# Redesigning a minibinder against a MerR regulator

The target surface is a mostly helical patch on a MerR-family DNA-binding transcriptional regulator from Phreatobacter. It mixes leucines and aromatic rings with arginines and the exposed backbone of a short loop, and a three-helix, 65-residue minibinder lies across it. All structures and binding outcomes here are computed predictions, and none has been measured at the bench.

Target sequence: MMPRYRHPPRKTAVPAAAPQTASPEAASDPILISDLCSEYGVTARALRFYEENGLLRPRRKGNIRLYSQRDRDKVRLILLLRSAGFGVNDIVAHIAEGPGRDDPVRIALGPAQIKAKLDENRALLQTTEEAVTLLETWLSAVERGEPIP

Starting binder: PLSPEEREARRILRIARRFYDEVKARGPIQFAEIYRRFAAQFGPGEAQRLLFAFISAKDEAEASQ

Predicted structure:
């Protein structure tokens, strides 16, 4: 089985003109707060709250907030971190933005930070599981006409 | 008129707000537990959006205090 033909080496990075990768205005159309609410099922007030806490900084045109695709991606990461149990005040330290507009936004957590949050969530689950077990024992006794032990 | 996406988002948010109102007084909120309840009742396909809506409702309520 021979390998598929590999295309010749990409042309050097010396095109007659710079690649038309993007003009500044080739960034996507502006995204409105209502678009984010529709996409994520979240309230506009929560998005404004995240802005107030420094998690988002949309551009403004008059009274209208204009979000970029990067802002949209960042909202998803904010909600994921919240879902994992991170507080609003802590989230800014855990989202990495590269210096370039084209650099992706990503969650920035090390193994120790992840393990600490995992242990925290496991402890909460354990407490809940213990309460469920106790209540199951009580329900069984009462259903048999017996006193709660 | 609302788009299909906007109607769906409002439906999701109504469910999540009702759920938040039911649980907010009963003790500490654990999002993993809330997710499991949404997944059990509405299926895993909707559970993440419902959780996001729940979180936003909680954050909204606490921001107003």

Each round makes one or more substitutions in the parent sequence, the best design so far. Residues belong to the binder unless marked as the target's.

## Round 1: Glu6 to Leu

Glu6, in helix 1, only grazes target Ser38. Leucine here underperforms in silico and is dropped. It makes the same marginal contact, so it may add exposed hydrophobic surface for nothing in return.

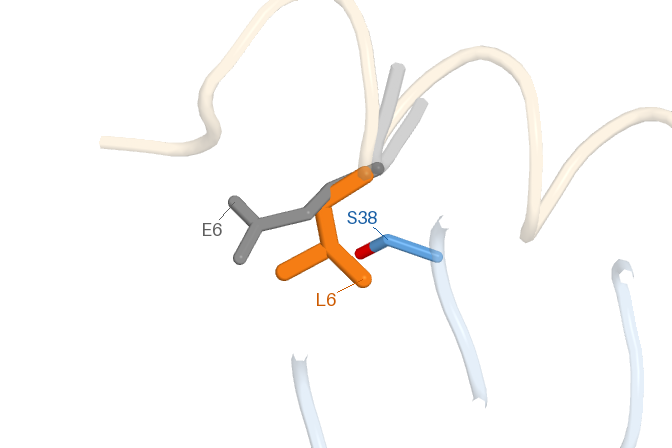
Glu6 to Leu near target Ser38, with the old side chain gray, the new one orange and the target blue. Each close-up shows one of several predicted models, with close polar atoms joined by dashes; the text goes by what most predictions agree on, which may be fewer bonds.

## Round 2: Leu51 to Phe

Leu51, in helix 3, lightly brushes target Ser83. The substitution is predicted to destabilize the complex severely, and the parent sequence stays. No reliable binding arrangement emerges, perhaps because the rigid ring needs more room than leucine.

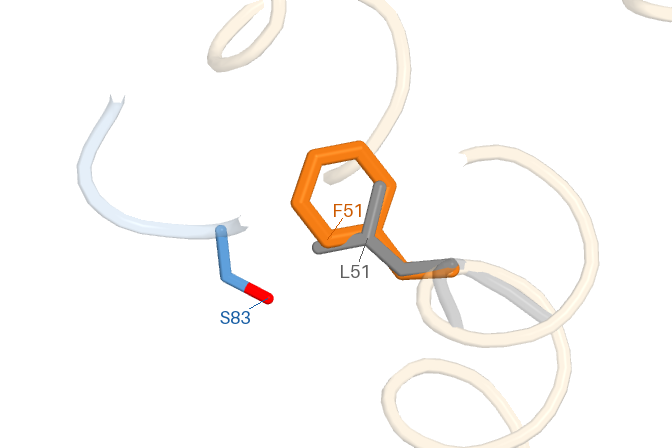
Leu51 to Phe beside target Ser83.

## Round 3: Arg17 to Asn and Asp59 to Gly

Arg17, in helix 1, scarcely reaches target Thr43. Asp59, in helix 3, rests against the target's Phe49 and Tyr50, hydrogen-bonds to that tyrosine and forms a salt bridge with target Arg82.

The calculation strongly disfavors the pair, which is discarded. The binder can no longer be placed with confidence. Losing the aspartate's polar network is the likelier cause, although neither substitution is tested alone.

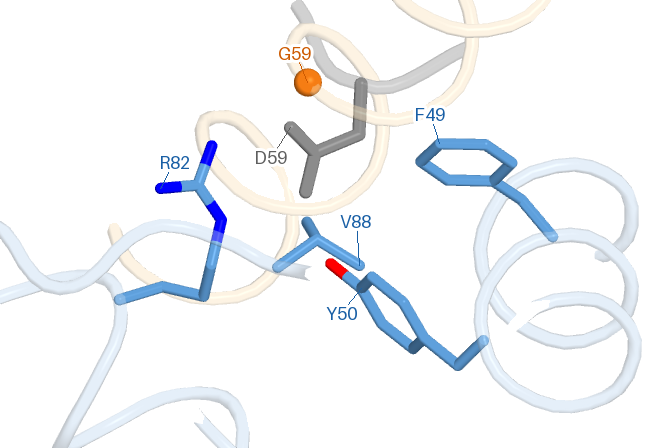
Asp59 to Gly with target Phe49, Tyr50 and Arg82.

## Round 4: Gln30 to Ile, Arg36 to Ser and Ala53 to Asn

Gln30, in a loop, lies against target Leu124 and Leu125. Arg36 in helix 2 skims target Leu125, and Ala53 in helix 3 skims target Tyr40, Gly41 and Val42.

Together the substitutions are predicted to impair binding greatly, and none is kept. The resulting placement is too uncertain to show which is responsible.

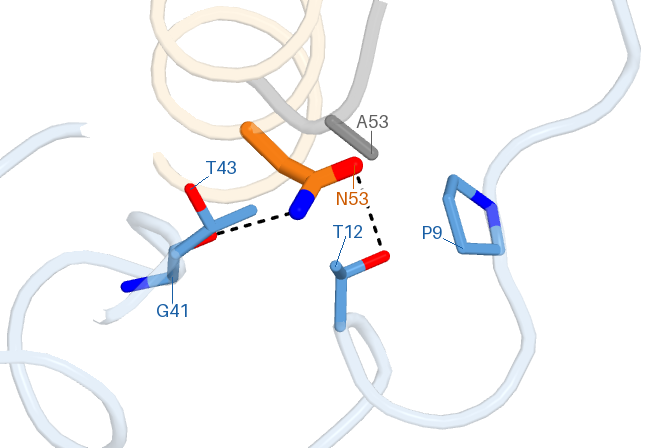
Ala53 to Asn with target Pro9, Thr12, Gly41 and Thr43.

## Round 5: Ala63 to Trp

Ala63, near the end of helix 3, sits against target Phe49. Tryptophan is disfavored by the calculation, so alanine remains. The large ring reaches the target's Arg45, Arg48 and Glu52 as well as Phe49, a broader contact that leaves the setback unexplained.

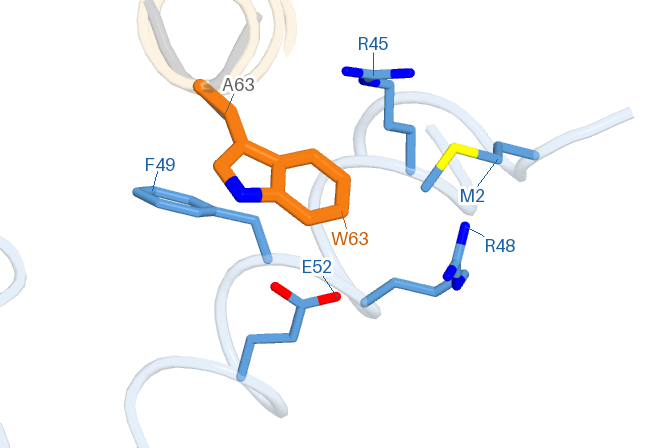
Ala63 to Trp among target Arg45, Arg48, Phe49 and Glu52.

## Round 6: Gln30 to Val and Arg36 to Tyr

Gln30 leans on target Leu124 and Leu125, and Arg36 just reaches the latter. This variant outperforms in silico and becomes the parent sequence.

Val30 contacts target Leu124, Tyr36 has no consistent partner, and the unchanged Ala32 now meets target Leu125. Nonpolar packing on the leucines may be better arranged, but the credit cannot be divided between the substitutions.

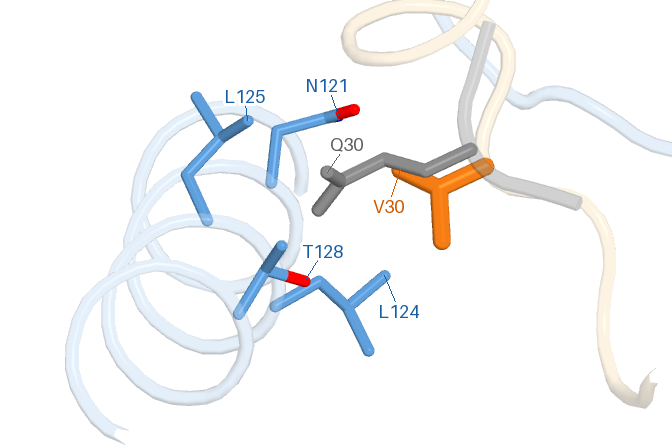
Gln30 to Val with target Asn121, Leu124, Leu125 and Thr128.

## Round 7: Leu13 to Gln

Leu13, in helix 1, rests on target Thr43. Glutamine is predicted to destabilize the complex markedly and is rejected.

It keeps that contact and hydrogen-bonds to the backbone of target Gly41 and Val42, but the binder shifts. Helix 1 picks up target Tyr5 and Pro8, while Val30, Phe31 and Ala32 lose target Leu124, Arg82 and Leu125, respectively. The new bonds probably fail to repay the lost packing.

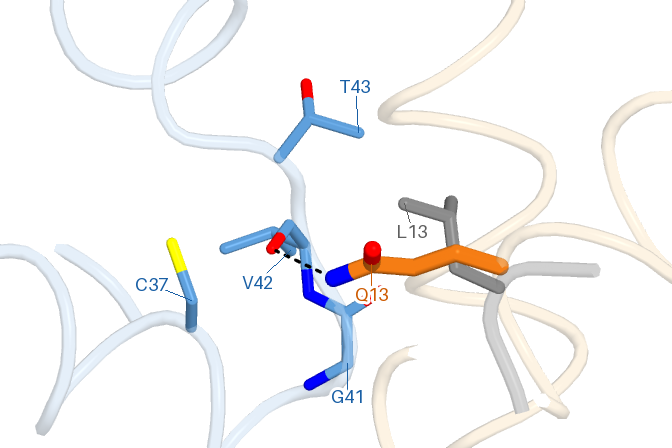
Leu13 to Gln beside target Gly41, Val42 and Thr43.

## Round 8: Val30 to Asp

Val30 sits against target Leu124. Aspartate underperforms by a wide margin in silico, so valine stays. The new side chain hardly reaches target Leu124 and Thr128, and a short, charged group that prefers water is likely a poor partner for leucine.

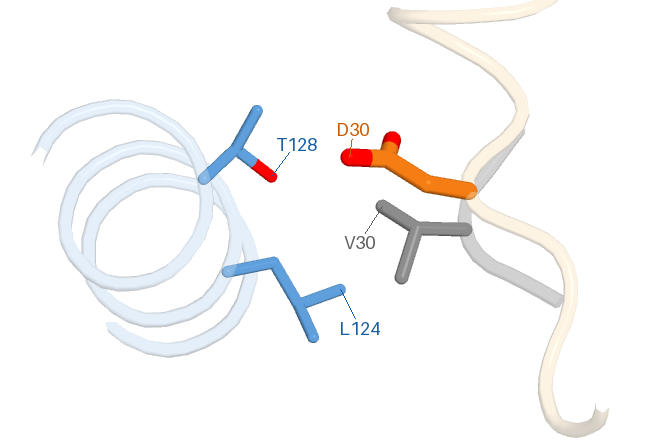
Val30 to Asp near target Leu124 and Thr128.

## Round 9: Arg49 to Lys, Ile55 to Leu and Ser64 to Asp

All three lie in helix 3. Arg49 hydrogen-bonds to the backbone of target Ser38 and Glu39, Ile55 presses against target Arg82 and Ser83, and Ser64 grazes target Arg45.

The combination is heavily disfavored by the calculation and set aside. Leu55 keeps the same partners and Asp64 gains a salt bridge to target Arg45, but Lys49 loses the backbone bonds. Lysine's single amine may be unable to replace arginine's broad, hydrogen-donating head, though the other substitutions could also contribute.

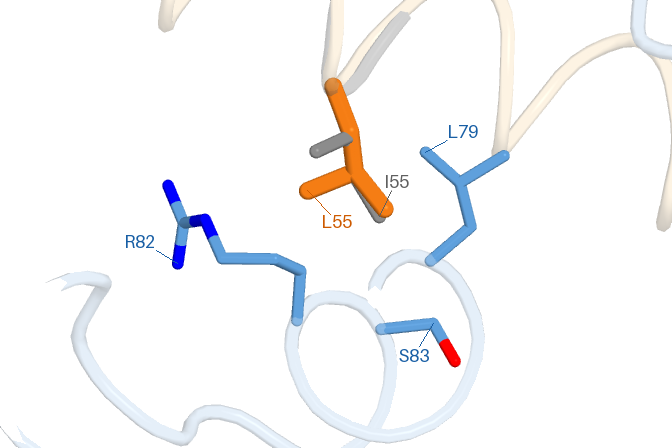
Ile55 to Leu with target Leu79, Arg82 and Ser83.

## Round 10: Glu5 to Lys, Val30 to Lys and Glu33 to Ile

Glu5 in helix 1 contacts target Ser38, Val30 contacts target Leu124, and Glu33 in helix 2 brushes target Leu125 and Thr128.

The trio is predicted to impair binding sharply and is not adopted. None of the new side chains holds a lasting contact, while Phe31 loses target Ser83 and Ala32 loses target Leu125. This general loosening plausibly accounts for the result.

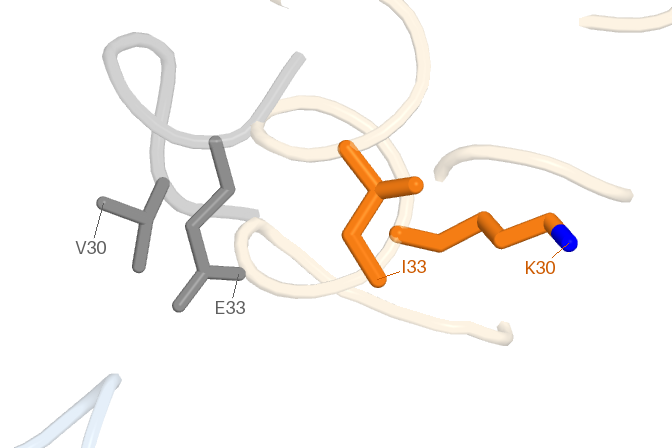
Glu33 to Ile and Val30 to Lys, with no target residue near enough to draw.

## Round 11: Ala32 to Val

Ala32, in helix 2, touches target Leu125. Valine is predicted to stabilize the complex and joins the parent sequence.

It keeps that contact, and Tyr36 now settles onto the same leucine, although Phe31 loses target Ser83. A somewhat larger nonpolar side chain probably fills the space beside the leucine more snugly.

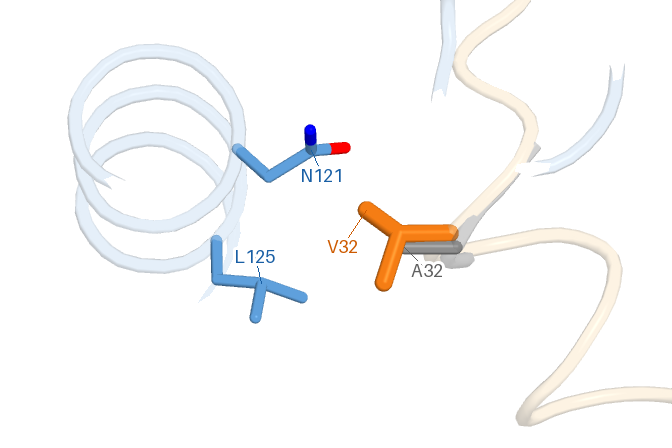
Ala32 to Val beside target Asn121 and Leu125.

## Round 12: Ile55 to Leu

Ile55, which lies against target Arg82 and Ser83, now changes alone. The variant badly underperforms in silico, and isoleucine is retained.

No dependable binding arrangement is found. The two side chains are isomers, so the branching pattern appears to matter, and this substitution may also have hurt in round 9.

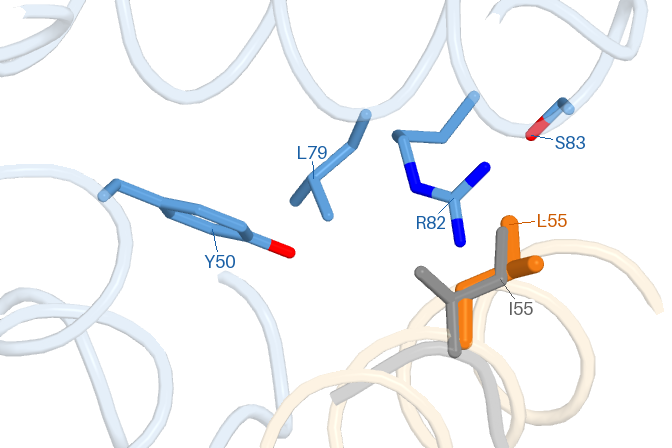
Ile55 to Leu with target Tyr50, Leu79, Arg82 and Ser83.

## Round 13: Glu46 to Gly

Glu46, in helix 3, has no persistent contact with the target. The calculation disfavors glycine, and the parent sequence stands. Gly46 has no partner either, yet the binder shifts, possibly because flexible glycine loosens the helix that carries much of the interface.

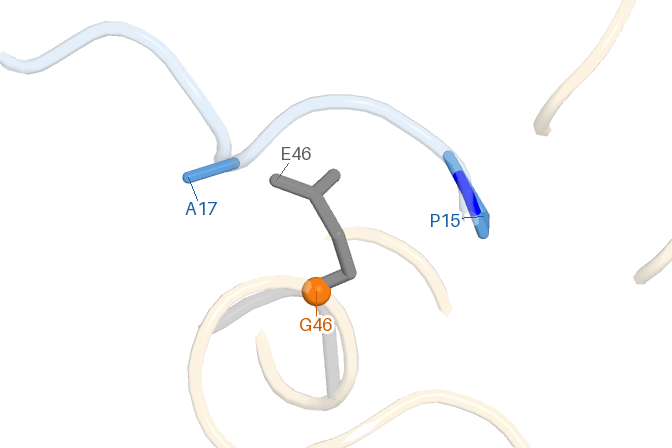
Glu46 to Gly with target Pro15 and Ala17.

## Round 14: Glu5 to Gln, Glu6 to Gln and Val30 to Gln

Glu5 rests on target Ser38, Glu6 grazes it, and Val30 meets target Leu124. The set is predicted to improve binding, and all three are carried forward.

Each glutamine keeps its predecessor's contact. Val32 adds target Leu124, while Glu33 stops packing against target Thr128. Removing negative charge near target Glu39 may help, but no substitution is isolated. Position 30 is back to its starting residue, so valine is evidently not required there.

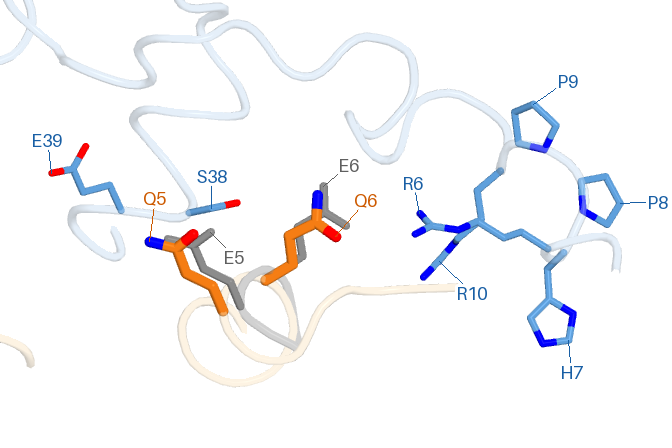
Glu5 to Gln and Glu6 to Gln with the target's Ser38, Glu39 and Arg6 through Arg10.

## Round 15: Arg49 to Glu

Arg49 donates hydrogen bonds to the backbone of target Ser38 and Glu39. Reversing its charge is predicted to destabilize the complex greatly, so arginine stays.

The binder's position becomes uncertain. Glutamate cannot donate those bonds and may repel target Glu39. Since lysine also lost them in round 9, arginine's shape probably matters along with its charge.

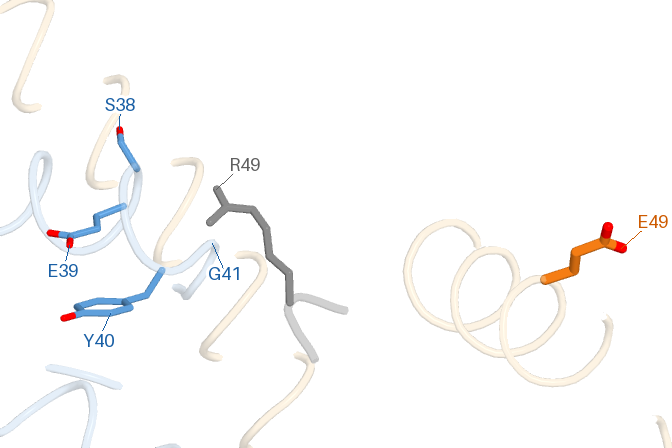
Arg49 to Glu beside target Ser38, Glu39, Tyr40 and Gly41.

## Round 16: Glu33 to Arg and Glu60 to Leu

In the current parent sequence, Glu33 hydrogen-bonds to target Thr128, and Glu60 in helix 3 lies against target Thr43 and Arg45.

This pair is strongly disfavored by the calculation and dropped. No trustworthy complex is modelled. Losing the hydrogen bond, the acid near target Arg45, or both could be the cause.

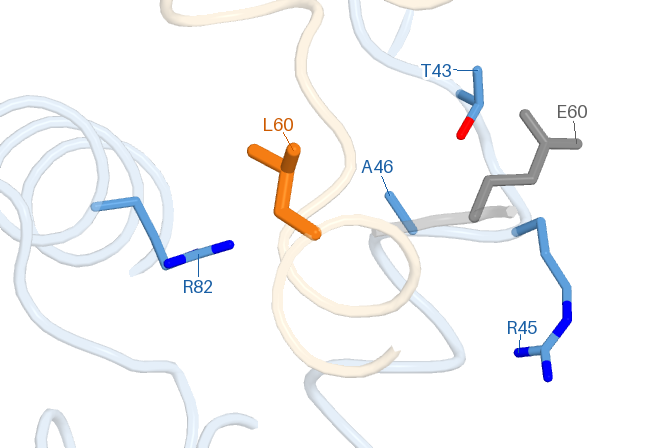
Glu60 to Leu with target Thr43, Arg45, Ala46 and Arg82.

## Round 17: Phe52 to Val and Asp59 to Asn

Phe52, in helix 3, nestles against target Leu79 and Leu80, while Asp59 engages target Phe49, Tyr50 and Arg82.

The substitutions are predicted to impair binding severely, and neither is kept. The binder finds no convincing placement. Valine may leave a gap at the leucines, and neutral asparagine cannot form the salt bridge, but these effects are not separated.

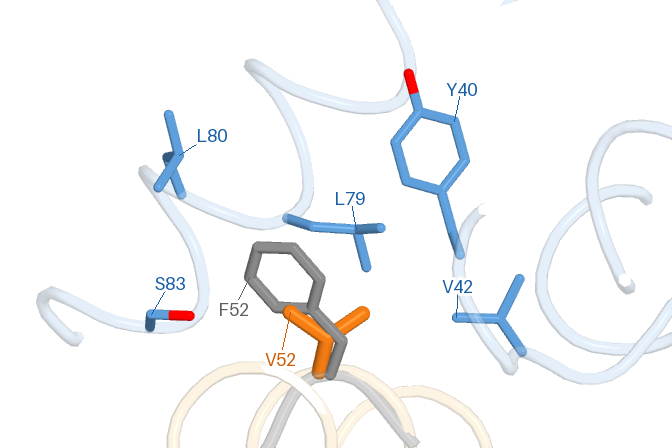
Phe52 to Val among target Tyr40, Val42, Leu79, Leu80 and Ser83.

## The resulting design

The best design is the parent sequence from round 14, which far outperforms the starting binder in silico. Its net substitutions are Glu5 to Gln, Glu6 to Gln, Ala32 to Val and Arg36 to Tyr.

Final binder: PLSPQQREARRILRIARRFYDEVKARGPIQFVEIYYRFAAQFGPGEAQRLLFAFISAKDEAEASQ

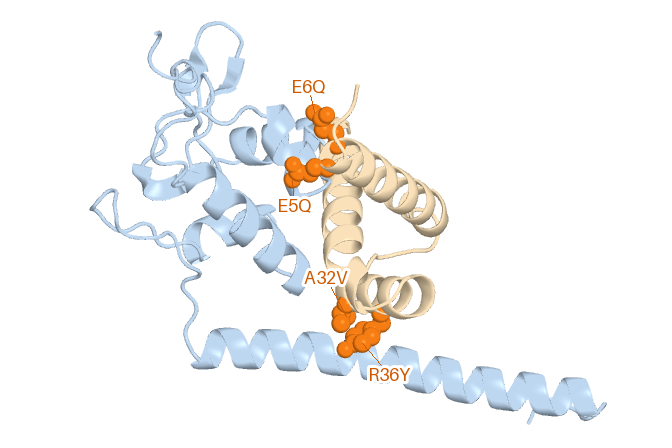
The final complex, with the target pale blue, the binder pale orange and side chains that differ from the start as orange spheres.

## What this target wants from a binder

The predictions favor leaving helix 3 intact. It supplies arginine at 49 for the backbone of target Ser38 and Glu39, leucine at 51 and isoleucine at 55 around target Ser83, and an aromatic ring at 52 for target Leu79 and Leu80. It also places aspartate at 59 for target Tyr50 and Arg82, and glutamate at 60 beside target Arg45. Support for positions 52, 59 and 60 comes only from modelled contacts and combined substitutions. Ser56, never varied, hydrogen-bonds to the backbone of target Thr43.

The predicted gains lie around this core. Target Leu124 and Leu125 suit a compact hydrophobic residue such as valine at 32, accompanied by tyrosine at 36 and uncharged glutamine or valine at 30. In helix 1, the favored design keeps leucine at 13 against target Thr43 and has neutral, polar glutamines at 5 and 6.

The calculations argue against charge at 30, bulky rings at 51 or 63, leucine at 6 and glycine within helix 3. They also warn against judging a substitution by its new contacts alone, since Trp63 and Gln13 both add some and both are predicted to impair binding.